# Antibody substitutions against a lactococcin 972 family bacteriocin

The target is a lactococcin 972 family bacteriocin from Enterococcus faecium: MEICCWRRDFNCGVNGFKVYANYYHARAKHSATAKNGRGGQVRSVQKAGVRAYATCNATLTGNTGWWNVY

The starting antibody Fv has heavy (HC) and light (LC) chains, each numbered sequentially: VH: EVQLQESGAELVRPGTSVKMSCKAAGYTFTSYNIGWVKQRPGHGLEWIGDIDPGLGVTNYNEKFKGKATLTADTSSSTAYMQLSSLTSEDSALYYCARDDYLYNIGADYWGQGTLVTVSA VL: DIVMTQSPASLSASVGETVTITCRASENIENFLTWYQQKQGKSPQLLVYNANRLYEGVPSRFSGSGSGTQFSLKINSLQPEDFGSYYCQHIFEYPFTFGTGTKLEIK

Folding the sequences together gives this model.
């Protein structure tokens, strides 16, 4: 994982084949996004109290993950 | 050649459960998600959910939470969908499909469909 | 959920005509839009991804356009094998909803 910002209840990384991102927020609508270096991208949006999970194919470089709160 | 072979047609009674399979061949099973799609005669396509078979991560359409359960067995390269508490509204053709997220392509290979008929 | 609405719901056209099918998203989906063709009795087949990119093996008479909330699929010089149903789908965020569908029939 080339970019994975620290945040409470946010996890992201690469397991060799997949980029993963997941995020939990108790009080707000939120999301987790996984993106690879070739433009592949998966976003999960969830209501408060439900963990959002996203995975996509990993690439050699450019793998990243992020979260959002709405 | 990439192939998704679905299990055969099911005739089942209301209130029961059914579990269908989607056997993948011709590619690395854990490298792609498997999505599931419902189609009723005269209706369009409904996205049920998908599974990342390598990580076991599932994402469901809220409409199908509690109705559908997605699993995968990496040793047999097979994805499964179980439908519970069946009603006549669950009578449909169910597809599995391979999702390719490398370029945000979408479902590039589809199974032939499993027909489920719920009859009293 | 992002709602995908197609128009027209059905249309009739003759071989050799050019037709355009539209797909509208209820929210901005950028270019994360895929088009599928489903012939009678067959599984869907991918035609266009990222709104305007032709999938490998798809004839060049198909073209996609649009971004944001408005998208089109154009079929130039219809061939007999082009009749069937067409669906758009977004893959911007879960759930990956399909459009309402367009049935293209021979006149």
């Amino acid at each position: 994982m080339e970019i994975c910002c620290w945040r409470r209840d946010f996890n992201c990384g690469v397991n060799g084949f997949k980029v993963y991102a997941n995020y939990y927020h108790a009080r707000a609508k939120h999301s987790a996004t996984a993106k690879n270096g070739r433009g592949g991208q998966v976003r999960s949006v969830q209501k408060a109290g439900v963990r959002a999970y996203a995975t996509c194919n990993a690439t050699l470089t450019g793998n990243t993950g992020w979260w959002n709160v709405y | 050649e990439v192939q998704l072979q679905e299990s055969g047609a099911e005739l089942v009674r209301p209130g029961t459960s059914v579990k269908m399979s989607c056997k993948a061949a011709g590619y690395t099973f854990t490298s792609y998600n498997i999505g599931w799609v419902k189609q009723r005669p005269g209706h369009g396509l409904e996205w049920i959910g998908d599974i990342d078979p390598g990580l076991g991560v599932t994402n469901y359409n809220e409409k199908f939470k509690g109705k559908a359960t997605l699993t995968a067995d990496t040793s047999s390269s097979t994805a499964y969908m179980q439908l519970s508490s069946l009603t006549s509204e669950d009578s449909a053709l169910y597809y599995c499909a391979r999702d390719d997220y490398l370029y945000n392509i979408g479902a590039d290979y589809w199974g032939q469909g499993t027909l489920v008929t719920v009859s009293a | 959920d992002i709602v995908m609405t197609q128009s027209p719901a059905s249309l009739s056209a003759s071989v050799g005509e050019t037709v355009t099918i539209t797909c509208r998203a209820s929210e901005n989906i950028e270019n994360f839009l895929t088009w599928y063709q489903q012939k009678q009795g067959k599984s869907p087949q991918l035609l266009v991804y990222n709104a305007n990119r032709l999938y490998e093996g798809v004839p060049s008479r198909f073209s996609g356009s649009g971004s944001g909330t408005q998208f089109s699929l154009k079929i130039n010089s219809l061939q007999p094998e082009d009749f069937g149903s067409y669906y758009c789908q977004h893959i911007f965020e879960y759930p990956f909803t399909f459009g309402t569908g367009t049935k293209l029939e021979i006149k």

Every complex here is modeled and every binding outcome predicted, not measured.

## HC Y32H and L55V

How do these substitutions alter recognition of the target? Predicted recognition worsens sharply, and the candidate cannot be placed reliably. In the parent sequence, HC L55 rests against target K18 and T55, while HC Y32 only grazes K18. The shorter valine may not reach, though either change could be responsible.

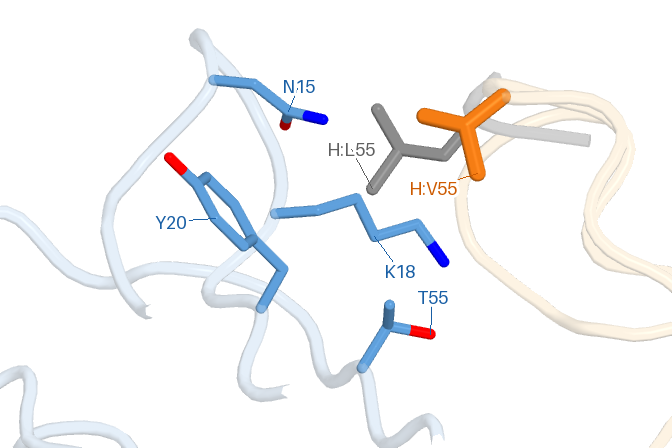
HC L55V near target K18 and T55, with the old side chain gray, the new one orange and target residues blue. These views use one predicted model apiece and draw its polar contacts as dashes; the discussion ignores those that don't recur across predictions.

## HC D52N and Y103M

Is it true that this pair would impair recognition? True, predicted recognition falls steeply, with no dependable binding orientation. HC D52 forms a salt bridge with target K18, which neutral asparagine cannot do. Methionine is also a poor replacement for HC Y103 as a hydrogen-bond partner of target R38.

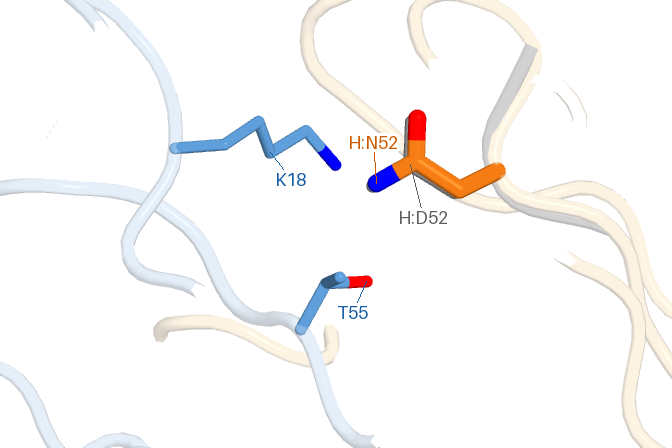
HC D52N laid onto the parent's pose, beside target K18 and T55.

## HC D52Y and Y103S

Should this pair be avoided? Yes, modeled binding drops heavily and the placement is uncertain. Tyrosine puts a bulky, uncharged ring opposite target K18, while serine probably offers too little surface to target R38.

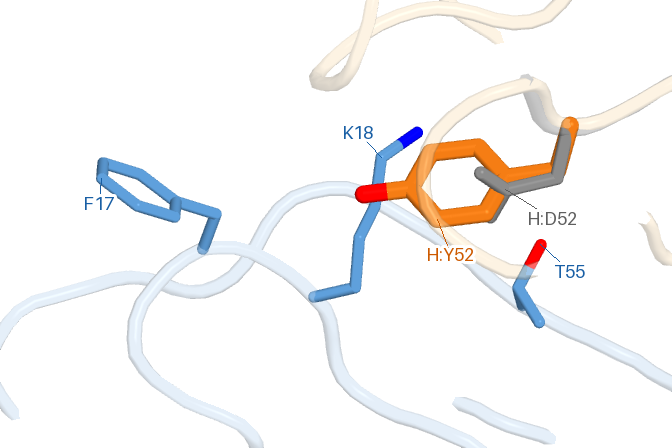
HC D52Y laid onto the parent's pose, near target F17, K18 and T55.

## HC Y32I, Y101T and L102A

Does this candidate leave binding intact? No, predicted binding weakens. HC A102 reaches target N36 and N57 but loses leucine's contact with R38 and backbone hydrogen bond to G40, a plausible cost. HC T101 keeps target V42 and adds C56, and HC 32 remains marginal.

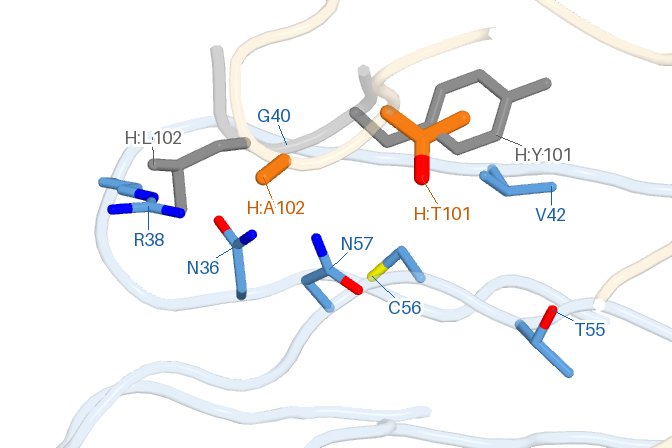
HC Y101T and L102A among target N36, R38, G40, V42, C56 and N57.

## HC D52W and LC F96Y

How does this pair alter recognition? It is predicted to be much worse, with no credible arrangement of the complex. LC F96 has no lasting hold on the target, so suspicion leans toward tryptophan, which removes the charge facing target K18.

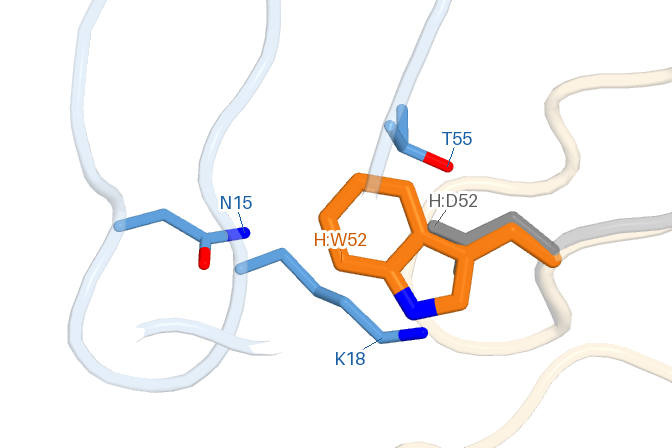
HC D52W laid onto the parent's pose, near target N15, K18 and T55.

## HC L102Y and LC F32H

Would these substitutions impair recognition? Yes, severely in the prediction, which finds no reliable fit. Tyrosine may be too large where HC L102 meets target R38 and G40. Histidine also changes the nonpolar LC ring lying against target Q41.

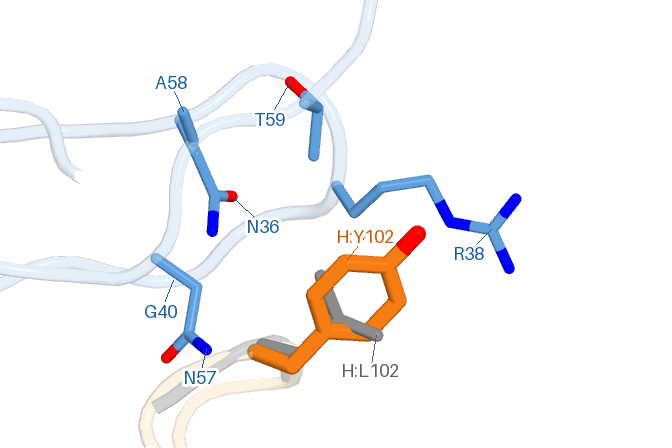
HC L102Y near target N36, R38, G40 and N57.

## HC N33H and L55W

Should this candidate be avoided? Not necessarily; predicted binding is about level, though the parent sequence stays. HC 33 trades its hydrogen bond to target K18 for bonds to T55. HC W55 leaves target T55 and spreads across N15, K18 and Y20. The gains and losses may cancel.

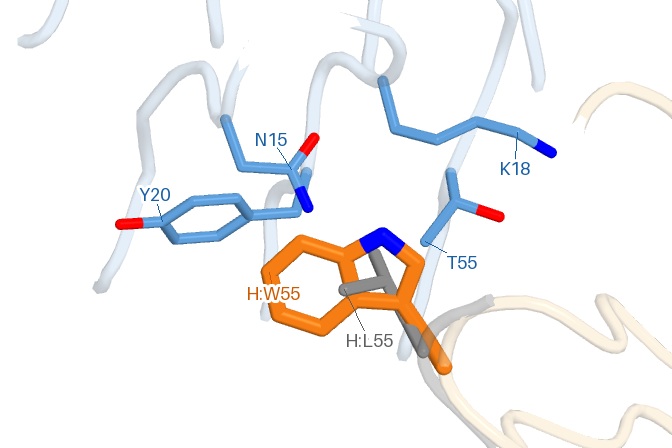
HC L55W with target N15, K18, Y20 and T55.

## HC S31N and LC F92L

Do these substitutions leave binding intact? No, computed binding declines. HC N31 meets target F17 but loses serine's backbone hydrogen bond to N57. LC L92 only brushes target R43, which phenylalanine both lay against and bonded through its backbone. New HC contacts with target N36 and Q41 apparently do not compensate.

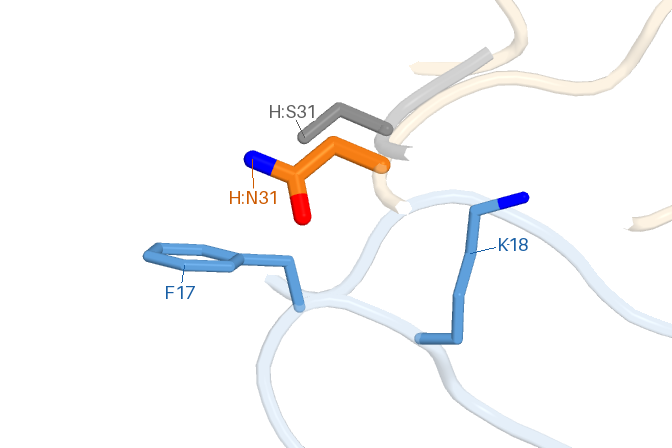
HC S31N beside target F17 and K18.

## HC S31V and L102I

How does this pair alter recognition? Predicted recognition improves, and the candidate becomes the parent sequence. HC V31 sets a nonpolar side chain against target F17, keeps the backbone bond to N57 and adds one to K18. HC I102 retains target R38 and G40 while gaining N57, and HC Y101 now bonds to target N36. Extending the interface while keeping its anchors likely helps.

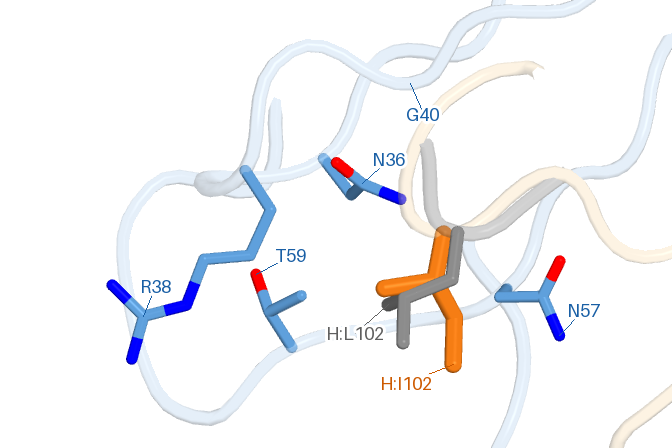
HC L102I among target N36, R38, G40 and N57.

## HC T30K, D52E and N59G

Is it true that this trio would impair recognition? True, the predicted loss is large and the orientation unresolved. Glutamate keeps the charge but may overshoot aspartate's partners, target K18 and T55. Lysine brings like charge near target K18, and glycine removes the HC N59 side chain that bonds to target Y53's backbone.

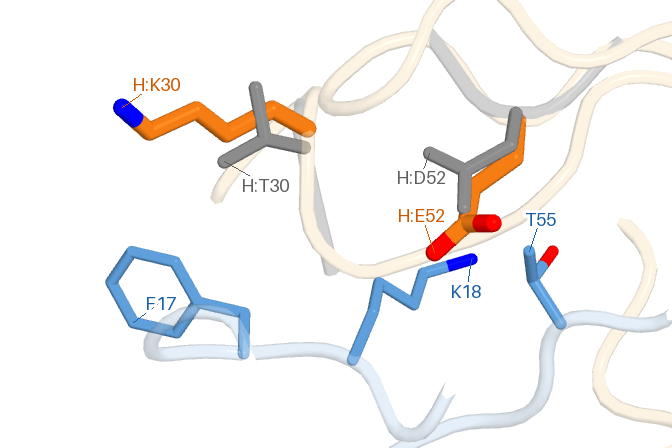
HC D52E and T30K laid onto the parent's pose, near target F17, K18 and T55.

## HC Y101F, I102T and Y103Q

Should these substitutions be avoided? No, they boost predicted binding and are carried forward. HC T102 keeps isoleucine's partners, adds a backbone bond to target N36 and offers a hydroxyl suited to target N57. HC F101 preserves tyrosine's contacts, and HC Q103 still lies along target R38. Threonine's polarity may help, but its share is not isolated.

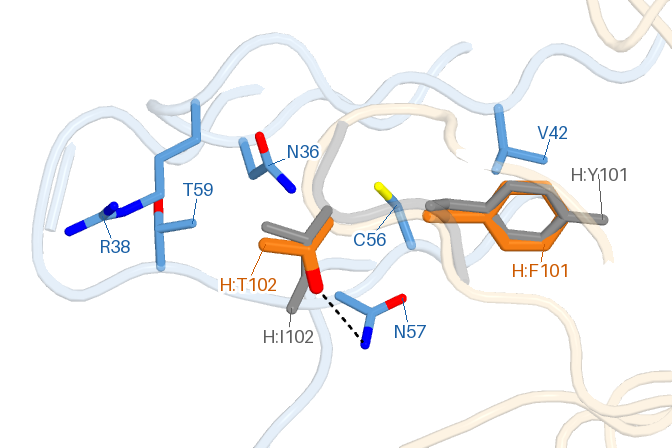
HC I102T and Y101F near target N36, R38, V42, C56 and N57.

## HC D100H, HC T102D and LC Y94E

Does this candidate leave binding intact? No, modeled binding falls drastically, with no trustworthy placement. Glutamate removes the LC ring covering target V42 and S44. Aspartate puts a charge at HC 102, in close quarters with target N36, R38 and G40. HC D100 only skims target N57, so its role is unclear.

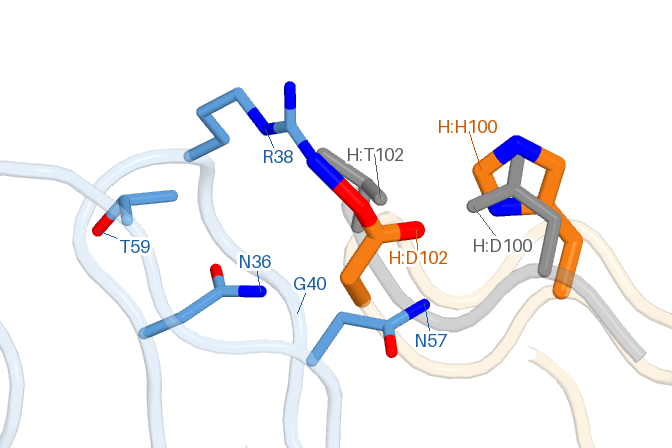
HC T102D and D100H near target N36, R38, G40 and N57.

## HC Y32A and LC E93G

How do these substitutions alter recognition? Predicted recognition deteriorates greatly, and the complex is poorly defined. Glycine strips away the acidic LC side chain lying against target R43 and V45. HC Y32 hardly meets the target but may support its own loop.

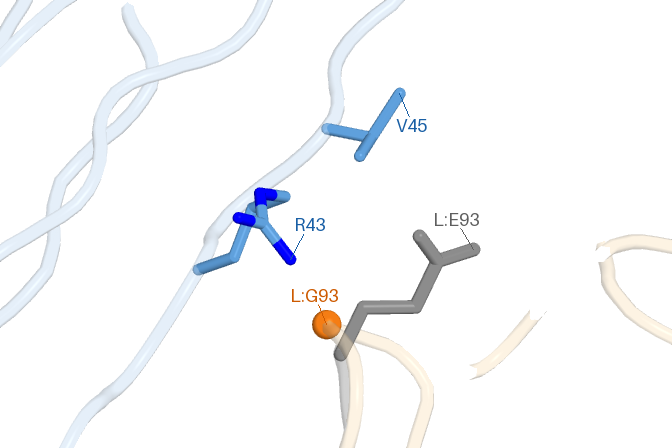
LC E93G beside target R43 and V45.

## HC V31A and D99L

Would this pair impair recognition? No, predicted recognition improves, making this the new parent sequence. HC A31 keeps target F17 and N57 but drops the bond to K18, while HC L99 only grazes target N57. HC F101 gains target C56 and loses N36, and HC N104 bonds to target G39's backbone. These small shifts do not clearly explain the gain.

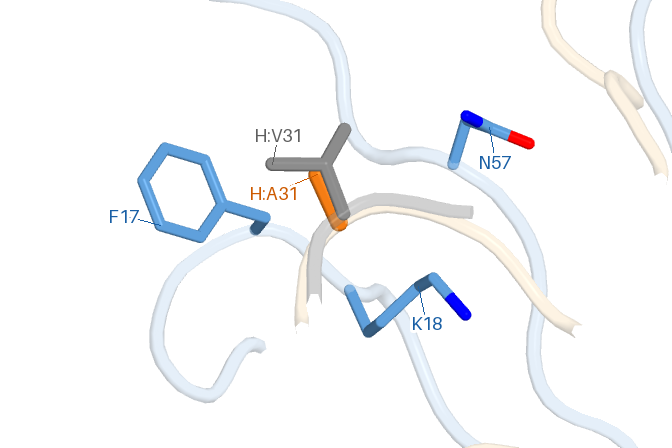
HC V31A near target F17, K18 and N57.

## HC D52L and T102S

Should this pair be avoided? Yes, predicted binding drops. HC L52 still touches target K18 and T55 but forfeits the salt bridge and hydrogen bond, and neighboring HC L55 and V57 lose contacts there. HC S102 gains target N57 but leaves R38, perhaps for want of threonine's methyl group.

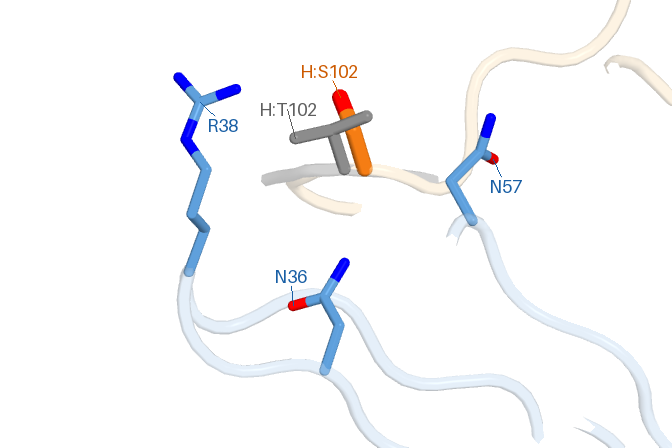
HC T102S with target N36, R38 and N57.

## HC Q103R and LC F32P

Do these substitutions leave binding intact? No, it is expected to weaken. Arginine loses glutamine's hydrogen bond to target R38 and sets like charges together. Proline gives up the LC contact with target Q41, and HC N104 slips off target G40.

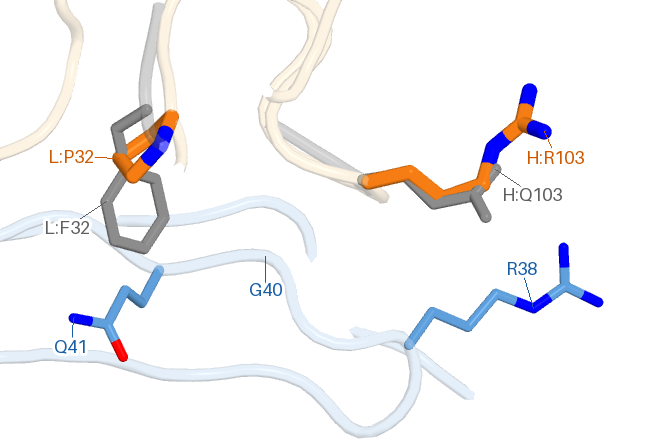
HC Q103R and LC F32P near target R38, G40 and Q41.

## HC S31A, D99L, Y101F, L102T and Y103Q

Which candidate is best overall? The one carrying these substitutions has a confidently modeled interface and is predicted to bind far better than the start.

Its sequence is: VH: EVQLQESGAELVRPGTSVKMSCKAAGYTFTAYNIGWVKQRPGHGLEWIGDIDPGLGVTNYNEKFKGKATLTADTSSSTAYMQLSSLTSEDSALYYCARLDFTQNIGADYWGQGTLVTVSA VL: DIVMTQSPASLSASVGETVTITCRASENIENFLTWYQQKQGKSPQLLVYNANRLYEGVPSRFSGSGSGTQFSLKINSLQPEDFGSYYCQHIFEYPFTFGTGTKLEIK

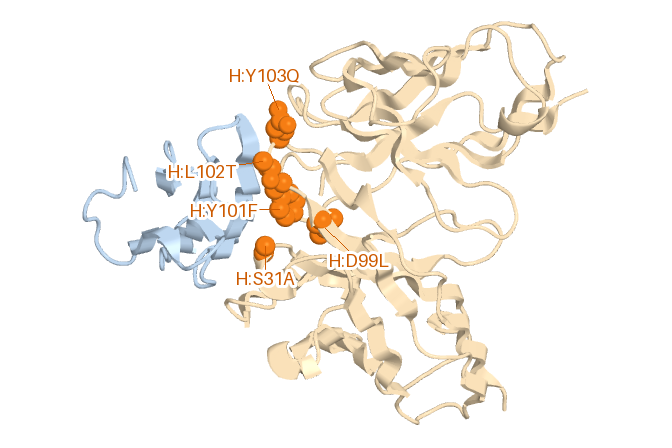
The final complex, with the target pale blue, the binder pale orange and side chains that differ from the start as orange spheres.

What does this target want from a binder? Substitutions always came in groups, so single-position preferences are inferences. The predictions favor aspartate at HC 52, pairing with target K18 and T55; every candidate replacing it fares worse. Nearby, they favor a small nonpolar HC 31 against target F17 and a sizable hydrophobic HC 55.

Along target N36 to V42 and at N57, they favor an aromatic HC 101, a compact branched HC 102 such as threonine, and neutral hydrogen-bonding side chains at HC 103 and 104. Toward target Q41 to V45, they favor keeping LC F32, F92, E93 and Y94, with the glutamate pairing with target R43.

They disfavor positive charge facing target K18 or R38, a tiny, aromatic or acidic HC 102, and replacing HC Y32, however slight its contact looks.